# A nanobody against a bacterial pathogenicity locus protein

Target, a bacterial pathogenicity locus protein or one domain of it: MSDLQKIPGIGKSIEQDLFHIGINCIDDLKGKDPELLFIKSCDYKGYQEDRCLLYVFRLAVYYAENEKRDSNKLKWWYWKDYE

Starting nanobody: EVQLVESGGGLVQPGGSLRLSCAASGRSLSTSSSAWYRQAPGKGRELVAGISSGGRILYADSVKGRFTISRDNAKNTLYLQMNSLRPEDTAVYYCAALFPRLIGDDTGIEGALDYWGQGTLVTVSS

Structure prediction before any mutation:
């Protein structure tokens, strides 16, 4: 149904998370802030989310906003944050 | 150690205003994703407002146009300006933050947000 599962790291479970926060297709991810998507997803579920979900959301927004894509950035672990 | 301390709660009449503060120590909020949540008696915790590390803002529909979230990086403090308060805004308000992982820290806490304050009570009543 949706094209969201084309994004590396997004399966049925994460697709449902995205539906519940108002993201129904890849195009809906354009202009979105992955940190706010993560915050909203955690509120919806009412429980703790895996931090890797944040990294997948960063990948997802990158995927949606770029037609030419760096293959290294299609790996969710590329999007980990360290200080 | 990271600490978040809320303040500014109190008793206010409907239509009034309050400004909540969340003072952070141990880590800088400038690199954090931060949010205000609230919990009314006998109800679950709900998101009120969030601000990303890049400064983008999200509000719950119930508070849009009445509440304003902001962050003062120089004071390392998150704010929630609450205007046009209603009795249904009565709750304990919590601030929460998610910081980048430190280099070498792979034991990460899995969850919505890593750190939470103790809460500040807001009562809106005649």
């Amino acid at each position: 149904m949706s094209d969201l599962q084309k994004i590396p790291g997004i399966g049925k479970s994460i697709e449902q998370d995205l539906f519940h926060i108002g993201i129904n297709c890849i195009d809906d991810l354009k202009g979105k802030d992955p940190e706010l998507l993560f915050i909203k997803s955690c509120d919806y579920k009412g429980y703790q989310e895996d931090r890797c979900l944040l990294y997948v959301f960063r990948l997802a927004v990158y995927y949606a906003e770029n037609e030419k894509r760096d293959s290294n950035k299609l790996k969710w672990w590329y999007w980990k944050d360290y200080e | 150690e990271v600490q978040l301390v809320e303040s500014g709660g109190g008793l206010v009449q409907p239509g009034g205003s309050l400004r909540l503060s969340c003072a952070a120590s141990g880590r800088s909020l400038s690199t954090s994703s931060s949010a205000w949540y609230r919990q009314a008696p006998g109800k679950g915790r709900e998101l009120v407002a969030g601000i990303s590390s890049g400064g983008r803002i999200l509000y719950a529909d119930s508070v849009k146009g009445r509440f304003t979230i902001s962050r003062d990086n120089a004071k390392n403090t998150l704010y929630l300006q609450m205007n046009s308060l209603r009795p249904e805004d009565t709750a304990v308000y919590y601030c929460a933050a998610l910081f980048p992982r430190l280099i070498g820290d792979d034991t990460g806490i899995e969850g919505a947000l890593d750190y939470w304050g103790q809460g500040t009570l807001v009562t809106v009543s005649s």

The site combined a helical face, including target Glu35, Leu36, Phe38, Ile39 and Arg51, with neighbouring loops and a tail ending at Glu83. Numbering is sequential along each chain, and every substitution was in the binder. All structures and outcomes were computed, and none was confirmed by experiment. Each candidate was made from, and compared with, the best design so far, called the incumbent.

## CDR3 and the target's tail

With isoleucine 103 to glycine and glycine 111 to glutamate, the candidate ranked below the incumbent in predicted binding. Binder Ile103 had rested against target Glu83, while Gly111 had grazed target Phe38, Gln48 and Glu49. The candidate could not be placed reliably, so repulsion from Glu49 was only a possible cause.

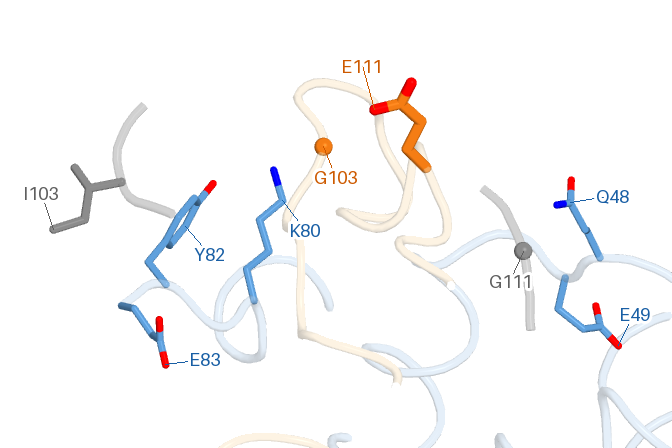
Isoleucine 103 to glycine and glycine 111 to glutamate on the earlier pose, with old side chains gray, new ones orange, and target residues, including Glu49 and Glu83, blue. In every panel, a dashed line is a polar contact in that particular model; the text follows the consensus of the predictions, so the two can differ.

Isoleucine 51 to tryptophan with arginine 101 to glutamine weakened predicted binding. Binder Ile51 had brushed target Leu36, and binder Arg101 had lain against target Arg51 while bonding backbone to backbone with Glu83. No dependable pose emerged to show which substitution was responsible.

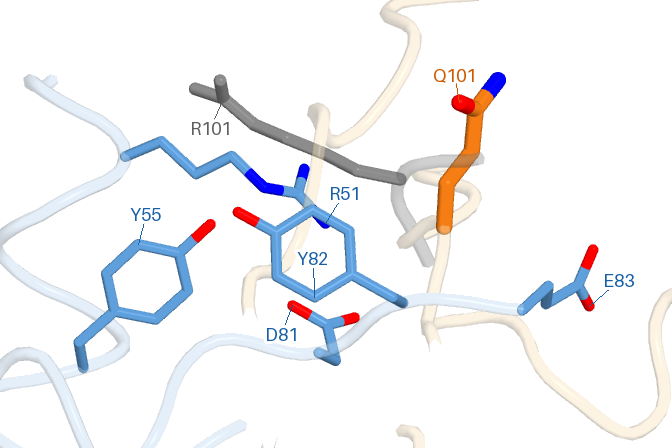
Arginine 101 to glutamine on the earlier pose, near target Arg51 and Glu83.

The computed verdict on proline 100 to isoleucine with glycine 111 to glutamate was a loss. Binder Pro100 had leaned on target Glu83, and the new arrangement was uncertain. Removing proline may have loosened CDR3, although the glutamate near target Glu49 was again a suspect.

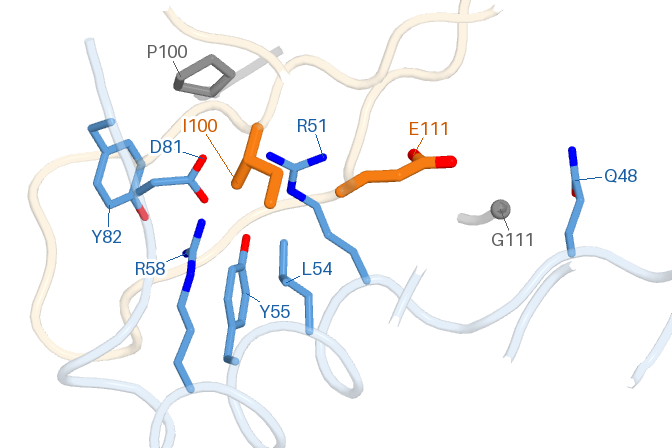
Proline 100 to isoleucine and glycine 111 to glutamate on the earlier pose, near target Gln48, Arg51 and Asp81.

The leucine 102 to tyrosine candidate looked like a step backward in the prediction. Binder Leu102 had only skimmed target Tyr82 and Glu83. With no reliable pose for the tyrosine, those light contacts did not explain the loss.

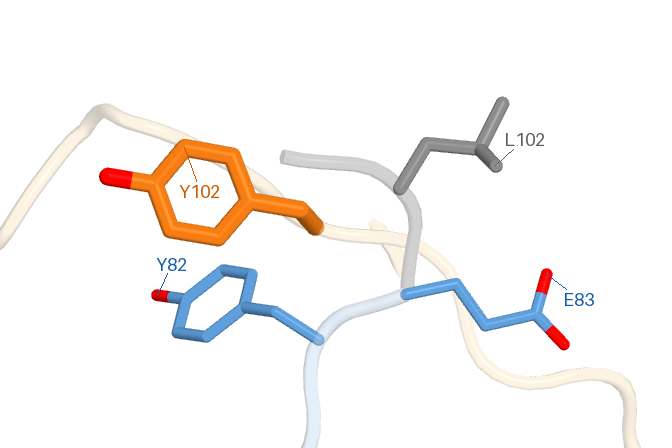
Leucine 102 to tyrosine on the earlier pose, beside target Tyr82 and Glu83.

With arginine 101 to serine and glutamate 110 to serine, predicted recognition of the target was better, and both were carried forward. Binder Arg101 had held a positive charge beside target Arg51. Ser101 instead hydrogen-bonded to target Arg51 and Tyr55, touched Tyr82, and paired its backbone with Asp81 as well as Glu83. Binder position 110 stayed peripheral, while Ala112 gained contacts with target Tyr47 and Glu49. Relief of charge repulsion plausibly helped, though neither substitution was tested alone.

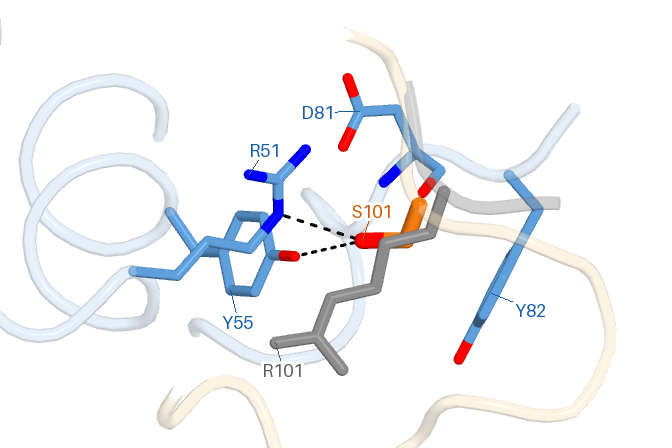
Arginine 101 to serine among target Arg51, Tyr55, Asp81 and Tyr82.

## The helical face and the loops beside it

With serine 52 to arginine, the candidate ranked far below the incumbent in predicted binding. In CDR2, Ser52 had hydrogen-bonded to target Asp33 and nestled against Glu35 and Leu36. No trustworthy pose remained. Despite the acidic surroundings, arginine was probably too long for this space.

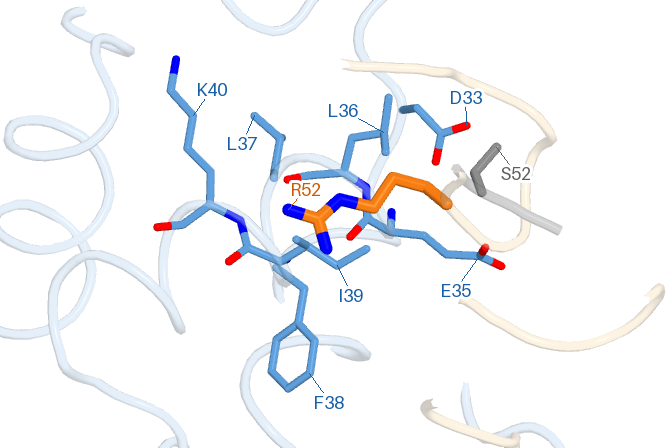
Serine 52 to arginine on the earlier pose, against target Asp33, Glu35 and Leu36.

Isoleucine 103 to valine had essentially no effect on predicted binding and was not kept. The shorter side chain scarcely reached target Glu83, while binder Ser33 gained a hydrogen bond to target Glu35. Close packing at position 103 appeared dispensable.

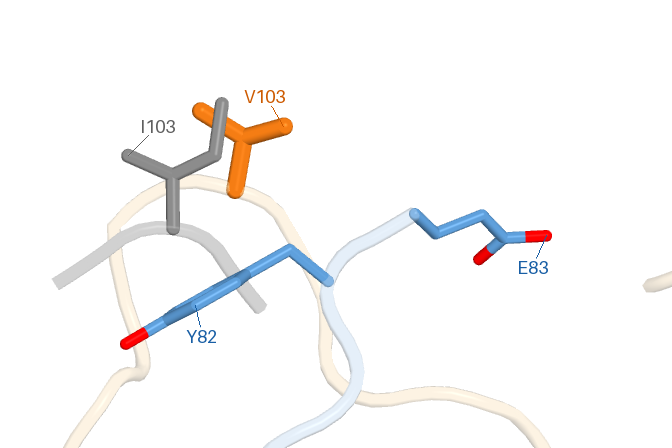
Isoleucine 103 to valine beside target Tyr82 and Glu83.

The computed call for leucine 98 to glutamate with leucine 102 to arginine was a large loss. Binder Leu98 had sat against target Phe38 and Arg51, whereas Leu102 had hardly met the tail. Burying a charge beside Phe38 could have been costly, but the pose was unresolved and the arginine may also have contributed.

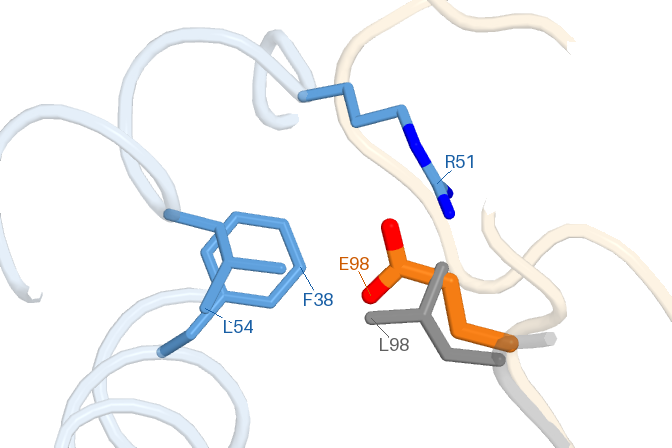
Leucine 98 to glutamate on the earlier pose, facing target Phe38, Arg51 and Leu54.

Isoleucine 57 to threonine with isoleucine 103 to lysine looked like an improvement in the prediction, and this candidate became the incumbent. Binder position 57 still grazed target Leu36, and Lys103 only brushed target Tyr82 and Glu83. Binder Ser33 and Leu113 gained hydrogen bonds to target Glu35 and Gln48, respectively, while contacts with target Asp43, Tyr47 and Tyr82 were lost elsewhere. Lysine may have suited the acidic tail, but no salt bridge appeared, and the cause remained unclear.

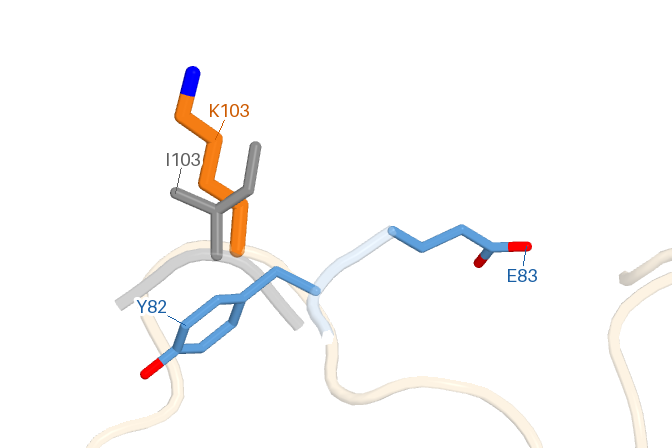
Isoleucine 103 to lysine beside target Tyr82 and Glu83.

In the alanine 112 to tryptophan candidate, modelled recognition was about the same, so alanine stayed. Binder Ala112 had touched target Phe38 and made a backbone hydrogen bond to Gln48. Tryptophan spread across target Cys42, Gly46, Tyr47 and Gln48, but binder Leu113 lost its bond to Gln48. The gains and losses may have cancelled.

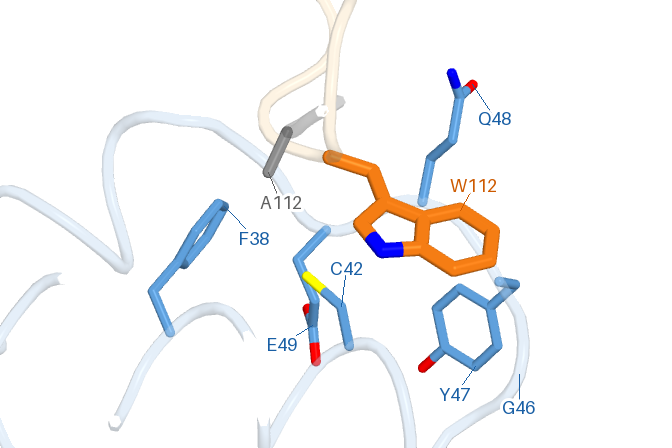
Alanine 112 to tryptophan near target Phe38, Cys42, Tyr47 and Gln48.

With serine 101 to threonine, the candidate ranked alongside the incumbent in predicted binding, and serine was retained. Threonine preserved the contacts with target Arg51, Tyr82 and Glu83, and made bonds to Tyr55 and Asp81 that this incumbent's model lacked. Either small hydroxyl side chain seemed adequate.

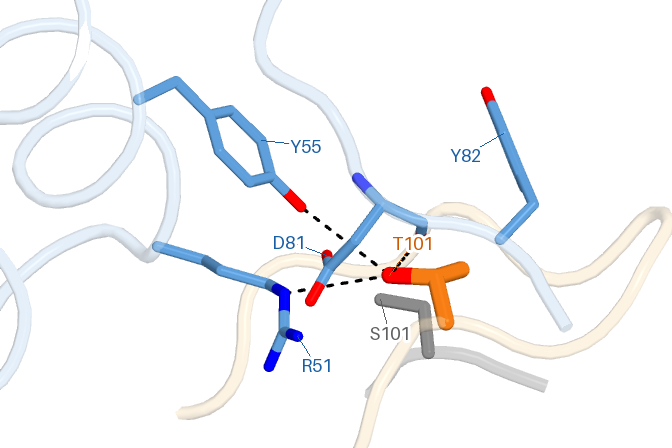
Serine 101 to threonine among target Arg51, Tyr55, Asp81 and Tyr82.

## Around target Glu35, Arg51 and Glu83

Arginine 27 to leucine with glycine 50 to methionine greatly weakened predicted binding. In CDR1, Arg27 had formed a salt bridge with target Glu83, and in CDR2, Gly50 had just reached target Leu36. The complex could not be modelled with confidence. Losing the charge pair, crowding the helix, or both could have been responsible.

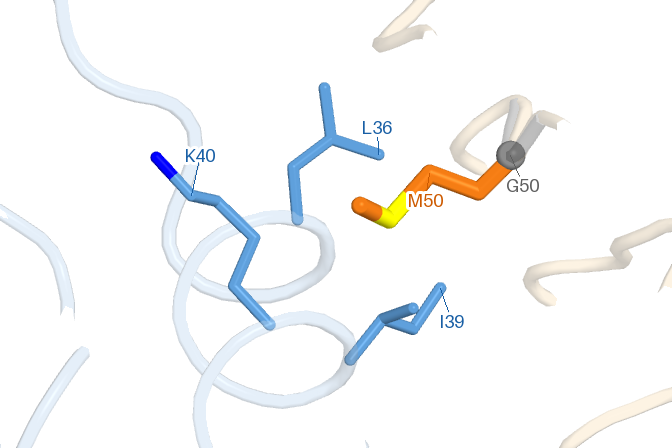
Glycine 50 to methionine on the earlier pose, facing target Leu36, Ile39 and Lys40.

The computed verdict on phenylalanine 99 to asparagine with leucine 102 to isoleucine was a large loss. Binder Phe99 had made a backbone hydrogen bond to target Arg51, with Leu102 at the fringe of the tail. The aromatic ring may have supported CDR3's shape, but no credible pose was available to check this.

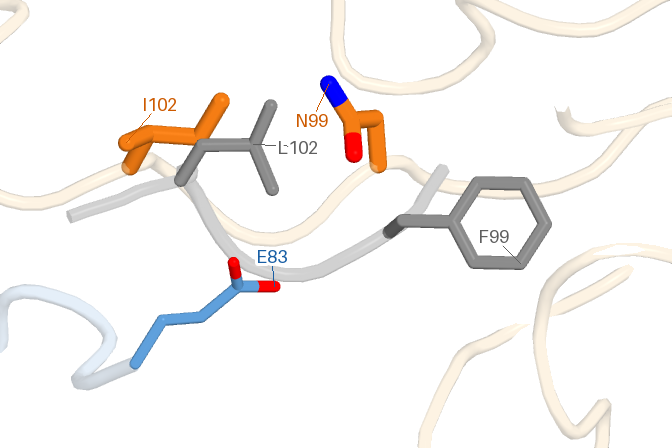
Phenylalanine 99 to asparagine and leucine 102 to isoleucine, with target Glu83.

Threonine 31 to aspartate with serine 53 to alanine looked like a long step backward in the prediction. Binder Ser53 had hydrogen-bonded to target Glu35, and Thr31 had lightly touched target Glu83. Neither replacement held a steady contact, and binder Ser101 lost its backbone bond to Glu83. Both the missing hydroxyl and the added acid near the acidic tail were plausible causes.

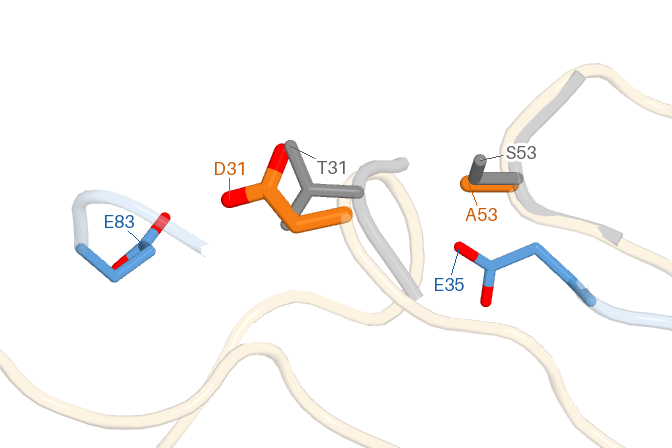
Threonine 31 to aspartate and serine 53 to alanine, with target Glu35 and Glu83.

In the serine 33 to threonine candidate, predicted recognition was better, and the substitution was kept. This CDR1 residue retained its hydrogen bond and packing with target Glu35 and now also reached Ile39. Binder Leu58 shifted from target Lys40 to Ile39, and binder Ala112 met target Cys42. The extra methyl group probably added hydrophobic contact without sacrificing the hydroxyl.

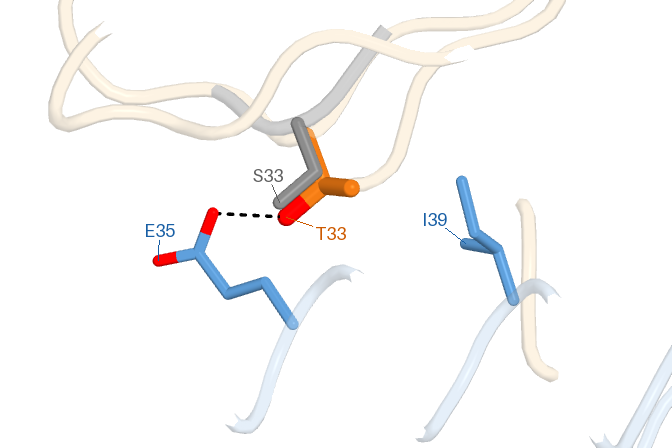
Serine 33 to threonine against target Glu35 and Ile39.

With leucine 98 to valine and isoleucine 109 to leucine, the candidate ranked far below the incumbent in predicted binding. Binder Val98 barely reached target Phe38 and Arg51, where leucine had fitted closely. Leu109 gave up isoleucine's packing against target Asp50, Arg51 and Cys52, and binder Asp114 lost its salt bridge to Arg51. Shape apparently mattered here, beyond hydrophobicity alone.

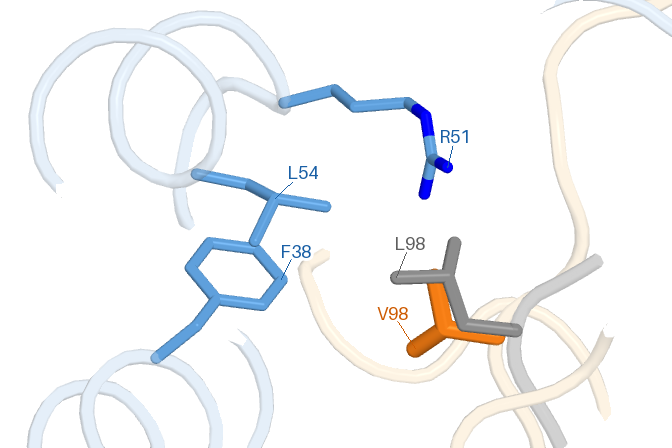
Leucine 98 to valine facing target Phe38, Arg51 and Leu54.

Serine 101 to asparagine with glycine 111 to glutamate weakened predicted binding. Binder Asn101 kept serine's hydrogen bonds and added contacts with target Tyr55 and Tyr82, while Glu111 brushed target Gln48 but no longer Glu49. These contacts did not explain the decline. Every candidate containing Glu111 fared worse, although it was never tested alone.

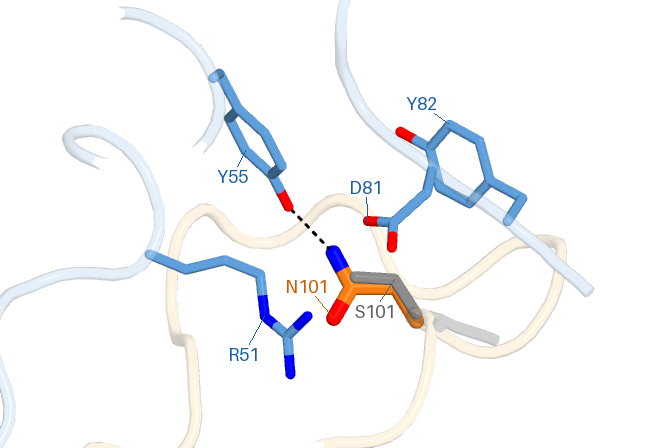
Serine 101 to asparagine among target Arg51, Tyr55, Asp81 and Tyr82.

## The whole interface

The best design carried serine 33 to threonine, isoleucine 57 to threonine, arginine 101 to serine, isoleucine 103 to lysine and glutamate 110 to serine. It ranked far above the start in predicted binding, with a confidently modelled interface.

Its sequence: EVQLVESGGGLVQPGGSLRLSCAASGRSLSTSTSAWYRQAPGKGRELVAGISSGGRTLYADSVKGRFTISRDNAKNTLYLQMNSLRPEDTAVYYCAALFPSLKGDDTGISGALDYWGQGTLVTVSS

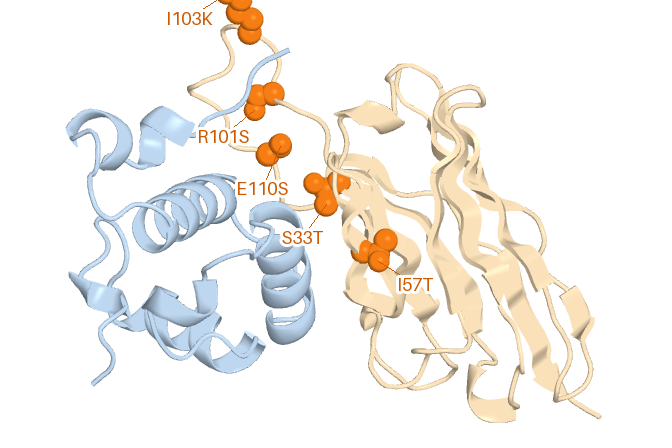
The final complex, with the target pale blue, the binder pale orange, and side chains that differ from the start as orange spheres.

On the helical face, the predictions favored small hydroxyl side chains at binder positions 33, 52 and 53 around target Glu35, with threonine at 33 also reaching Ile39. Binder Leu47, Leu58 and Leu98 covered the hydrophobic patch of target Leu36, Phe38 and Ile39.

Around target Arg51, they favored serine or threonine at binder position 101, with backbone bonds to the tail, supported by Ile109 and acidic Asp114. In the best design, binder Arg27 and Asp106 formed salt bridges to target Glu83 and Lys80, respectively.

The predictions disfavored arginine at binder position 52 and tyrosine at 102, and gave no reward for tryptophan at 112. Less certainly, because the evidence came from paired substitutions, they argued against arginine at 101, bulk at 50 and 51, acids at 31, 98 and 111, and disturbing Leu98, Phe99, Pro100 or Ile109.